# A nanobody against a multiubiquitin domain-containing protein

The surface this nanobody covers, on a multiubiquitin domain-containing protein from Actinomycetes, spans strands, loops and a helical stretch where glutamates lie beside small hydrophobic side chains.

Target sequence: MTATRTEPLAGSERQKEKDFVIVVNGVQHDLESAILHYEELVAIAFPVPPAPDTRYTVTYRKAKDPNHEGSLAPGQWVEVKKKGTIINVKTTNRS

Starting nanobody: QVQLQESGGGLVQPGGSLRLSCAASGTGSKMFYMGWYRQAPGKERELVASIYISGGTNYAESVEGRFTISRDNVKNTLYLQMNSLKPEDTAMYYCRDEITNSWGQGTQVTVSS

All structures and binding effects here, however plausible, are computed rather than measured. Numbering is sequential along each chain, not by an antibody scheme. Substitutions are always in the binder, and each design is compared with the template, the best design so far.

## CDR1 and CDR2 across the helix and strands

How do F32Y and G56Y change binding? They are predicted to erode it severely. In the template, F32 of CDR1 rests against target H37 and E39, while G56 of CDR2 grazes target D30 and L31. The variant has no reliable pose, so contacts cannot explain the loss.

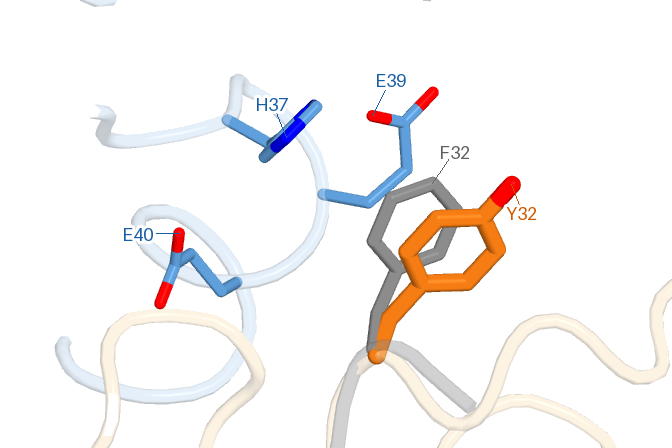
F32Y overlaid on the template's pose near target H37, E39 and E40, with the old side chain gray, the new one orange and target residues blue. Throughout, dashed lines are the polar contacts of just the one model drawn; a bond that most other predictions lack is treated as absent in the text.

What consequence do F32L and G56T have? Predicted binding becomes much weaker. Leucine removes the ring facing target H37, and threonine restricts a flexible glycine position. Either could matter, but no dependable placement emerges.

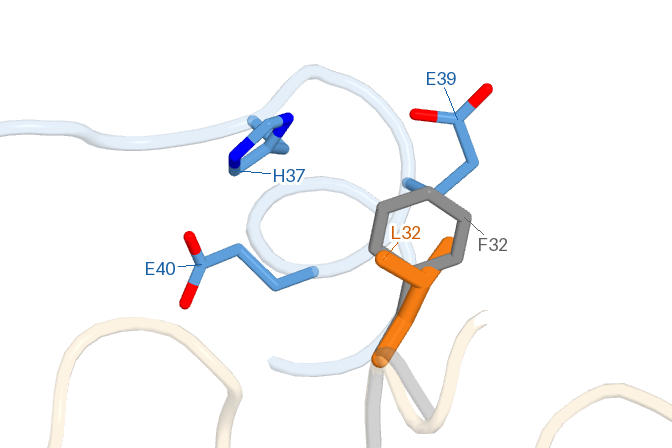
F32L overlaid on the template's pose near target H37, E39 and E40.

How do Y52S and G56Y look? Promising: modelled binding improves, and this becomes the template. Y52 lay against target E40 and I44; the smaller S52 still touches E40 and hydrogen-bonds to it. Y56 reaches target H29 and I44, as the pose shifts and binder S54 leaves target L31. Shrinking position 52 may make room for the new ring, though neither substitution is tested alone.

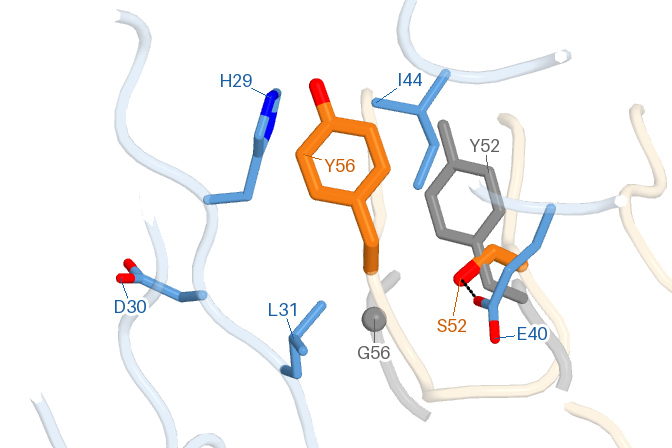
Y52S and G56Y with target H29, D30, L31, E40 and I44.

Do F32L and Y33A give the target a stronger partner? No, a far weaker one is predicted, with no trustworthy pose. The rings meeting target H37, E39 and A43 both go, probably leaving CDR1 too little surface.

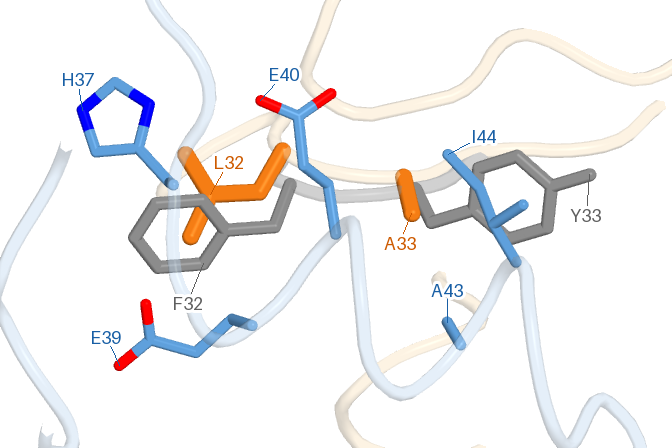
F32L and Y33A overlaid on the template's pose near target H37, E39, E40, A43 and I44.

Is G55K an upgrade? No, it is a large predicted downgrade. G55 only brushes target K18, D30 and E32. Lysine might seem suited to those acids, yet the model cannot settle on a complex. The CDR2 turn may need glycine's small size or backbone freedom.

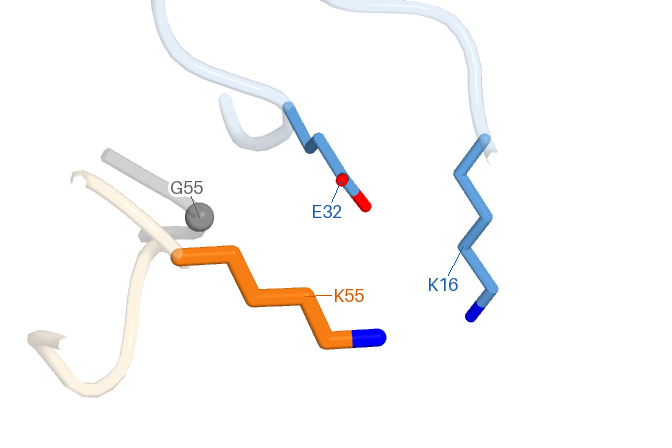
G55K with target K16 and E32.

How do Y33S and Y56F affect binding? They sharply erode it in the prediction, leaving the pose uncertain. Serine removes the ring over target A43, while phenylalanine keeps the ring facing target H29 and I44 but drops its hydroxyl. Their effects cannot be separated.

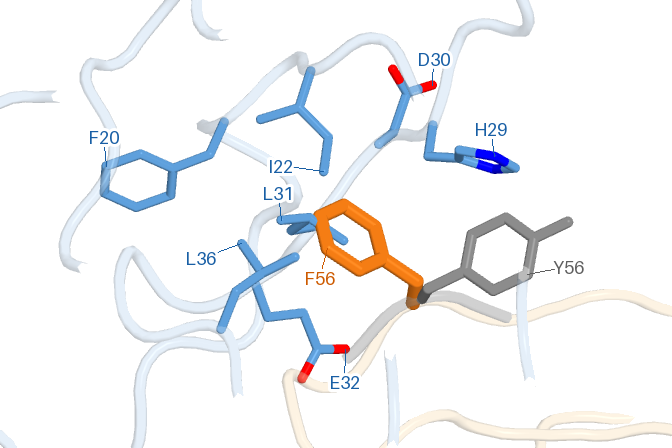
Y56F overlaid on the template's pose near target F20, I22, H29, D30, L31, E32 and L36.

## Around the target's glutamates

What follows from F32Y and I99Y? Computed binding becomes much stronger, and both enter the template. Y32 keeps target H37 and E39 and adds E40, while Y99 in CDR3 lies against E39, as isoleucine did. The pose shifts, and binder S54 regains target L31.

Tyrosine's broad face and polar tip plausibly suit this acidic patch, though the credit belongs to the pair. Y32 and Y56 fared badly together in the first design, so their value apparently depends on other positions.

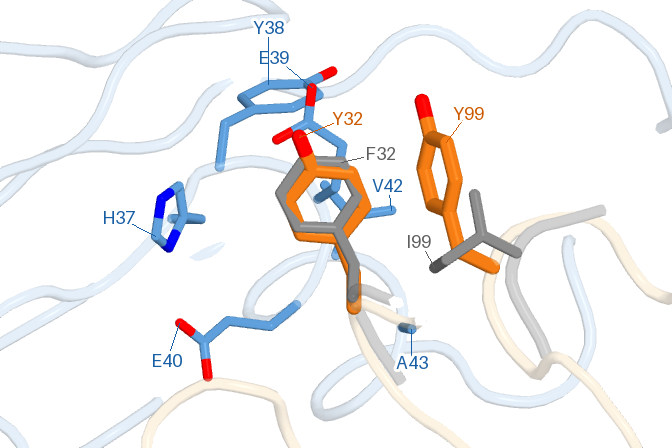
F32Y and I99Y with target H37, Y38, E39, E40, V42 and A43.

How does S54D look for binding? Very poor: predicted binding collapses, with no credible pose. S54 touches target L31, forms backbone-to-backbone hydrogen bonds with target E32 and S33, and bonds to E40 through both backbone and side chain. Aspartate likely crowds this network and repels E40.

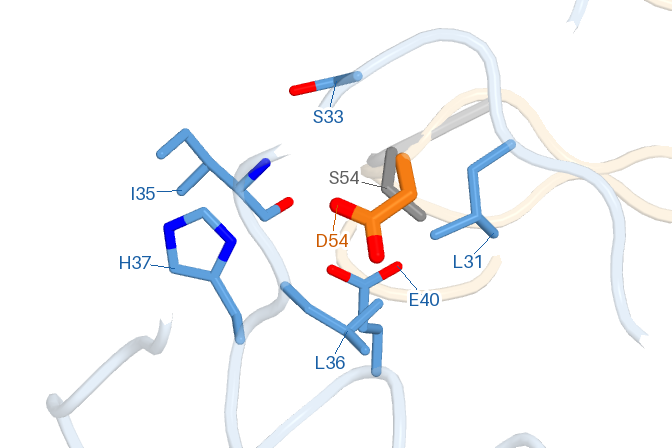
S54D overlaid on the template's pose near target L31, S33, I35, L36, H37 and E40.

## The CDR2 turn and its neighbors

Would G55D and Y56T make a stronger partner? No, a much weaker one is expected, and its placement is unresolved. Aspartate brings negative charge near target D30 and E32, while threonine gives up the ring spanning target H29 and I44. Either may be costly.

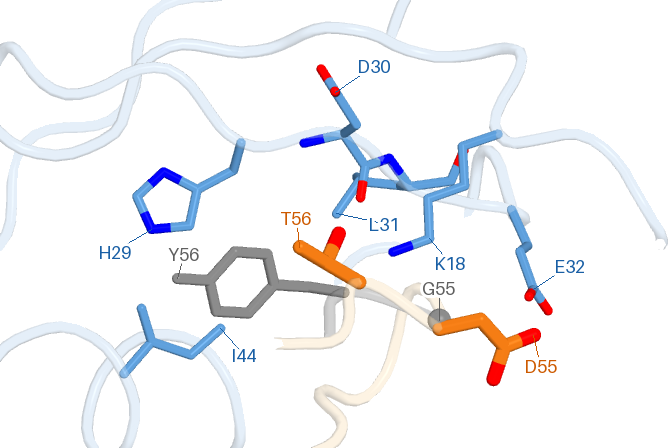
Y56T and G55D overlaid on the template's pose near target K18, H29, D30, L31, E32 and I44.

Are Y33F and G55Q an upgrade? No, a steep downgrade in the model, with no reliable complex. Y33, which now covers target A43 and I44, loses only its hydroxyl. Position 55 has now fared badly with positive, negative and neutral side chains, which suggests a need for glycine without clearing Y33F.

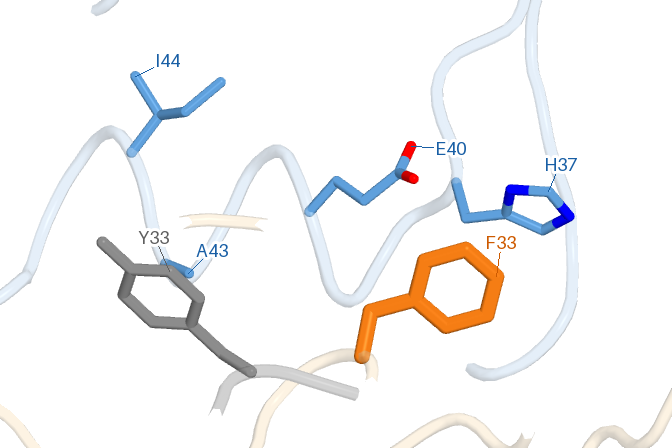
Y33F with target H37, E40, A43 and I44.

What do S52R and Y56V do to binding? They are predicted to erode it heavily, and the pose is uncertain. Arginine could pair with target E40 in principle, but may be too long for the space where serine bonds to it. Valine also offers target H29 and I44 less surface than tyrosine.

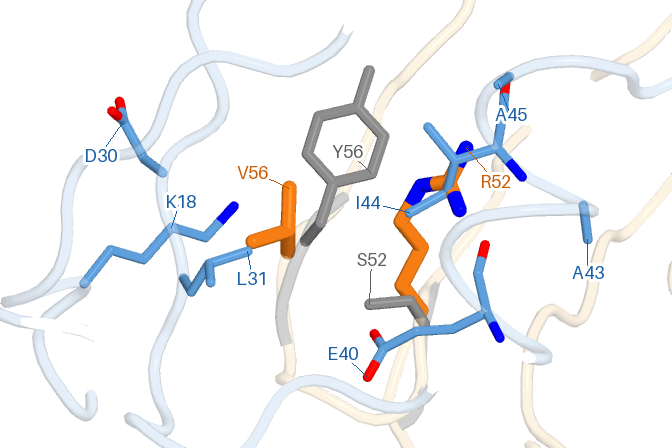
S52R and Y56V overlaid on the template's pose near target K18, D30, L31, E40, A43, I44 and A45.

What consequence do S54A and Y56R have? Modelled binding becomes far weaker, without a convincing placement. Alanine lacks the hydroxyl that bonds to target E40, and arginine puts a flexible, charged chain where a ring met target H29 and I44. Both are plausible causes.

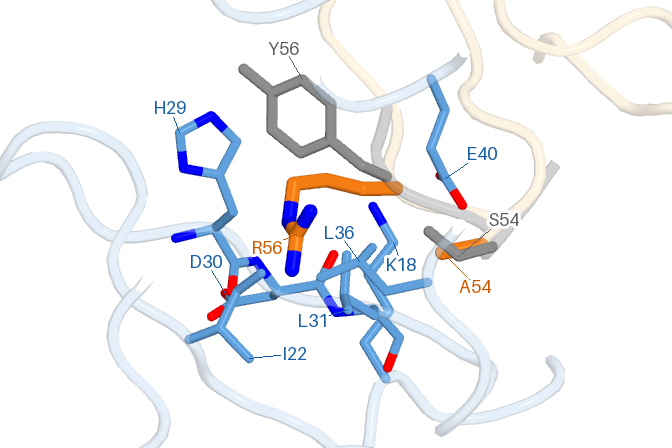
S54A and Y56R overlaid on the template's pose near target K18, I22, H29, D30, L31, L36 and E40.

How do Y32R and T57L look? Poor: computed binding deteriorates greatly, and no firm pose is found. Arginine replaces the ring against target H37, E39 and E40, while leucine cannot make threonine's side-chain hydrogen bond to target K18. Adding positive charge near the acids does not suffice here.

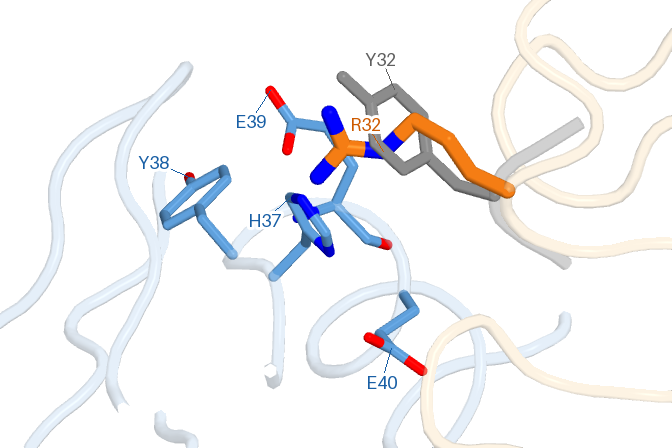
Y32R overlaid on the template's pose near target H37, Y38, E39 and E40.

## CDR3 along the helix

Does E98T give the target a stronger partner? Yes, the prediction is stronger, and T98 joins the template. E98 hardly reached target A43, whereas threonine sits against A43 and P47. Binder R96 also gains a hydrogen bond to the backbone of target P47. A compact, uncharged side chain probably suits this nonpolar spot better than glutamate.

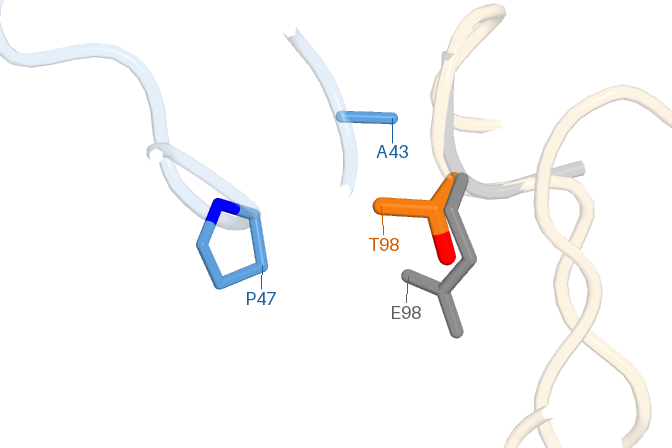
E98T with target A43 and P47.

Are Y56S and Y99I an upgrade? No, a predicted downgrade. S56 hydrogen-bonds to target H29 but gives up the ring's packing on H29 and I44, although binder S52 now touches I44. I99 still meets target E39. Elsewhere, binder I53 leaves target H37, T98 leaves target A43, and R96 loses its bond to target P47. The smaller pair seems to loosen the wider interface.

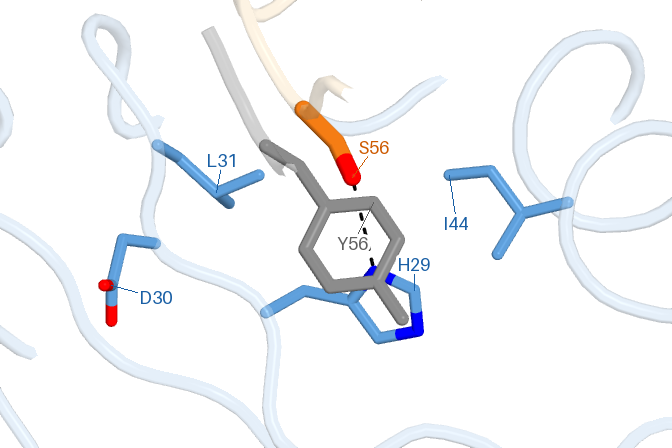
Y56S with target H29, D30, L31 and I44.

How do T98D and Y99L change binding? They erode it drastically in the model, which finds no dependable pose. Aspartate returns an acid to the spot by target A43 and P47, and leucine removes the ring at target E39. The first echoes glutamate's poorer showing, but either could contribute.

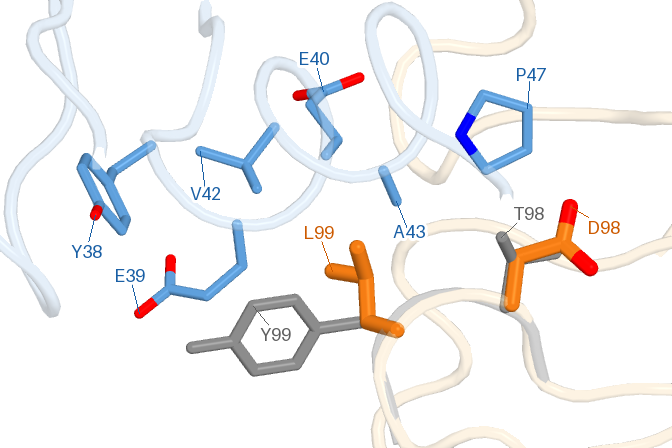
Y99L and T98D overlaid on the template's pose near target Y38, E39, E40, V42, A43 and P47.

What results from Y33L and T98Y? Predicted binding becomes much weaker. L33 retains target A43 and I44, while Y98 keeps target P47 but loses A43, and the pose shifts. Tyrosine may be too bulky at 98, though these modest contact changes do not fully explain the drop.

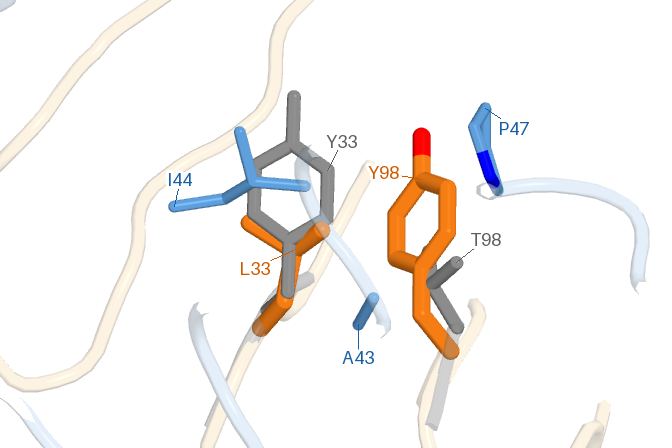
Y33L and T98Y with target A43, I44 and P47.

## What this target wants from a binder

The best design carries F32Y, Y52S, G56Y, E98T and I99Y. It is predicted to bind far better than the starting nanobody, with a confidently modelled interface.

Final sequence: QVQLQESGGGLVQPGGSLRLSCAASGTGSKMYYMGWYRQAPGKERELVASISISGYTNYAESVEGRFTISRDNVKNTLYLQMNSLKPEDTAMYYCRDTYTNSWGQGTQVTVSS

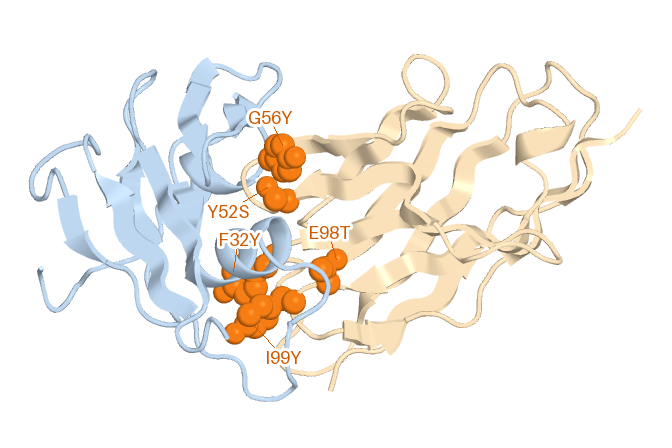
The final complex, with the target pale blue, the binder pale orange and side chains that differ from the start as orange spheres.

The predictions favor small hydroxyl side chains at binder positions 52 and 54, bonding to target E40, with the backbone of 54 paired to target E32 and S33. Alongside them, binder I53 meets target H37 and E40, G55 stays glycine, and T57 bonds to target K18.

Around this core, they favor binder tyrosines: 32 against target H37, E39 and E40; 33 over A43 and I44; 56 across H29 and I44; and 99 on E39. These preferences come from paired substitutions, so individual contributions remain uncertain. At binder 98, compact threonine fits against target A43 and P47, with binder R96 bonding to the P47 backbone.

The predictions argue against acids at 54 or 98 and any side chain at 55. More tentatively, they disfavor bulk at 52 or 98, trimming the tyrosines, and adding arginine simply because the target is acidic.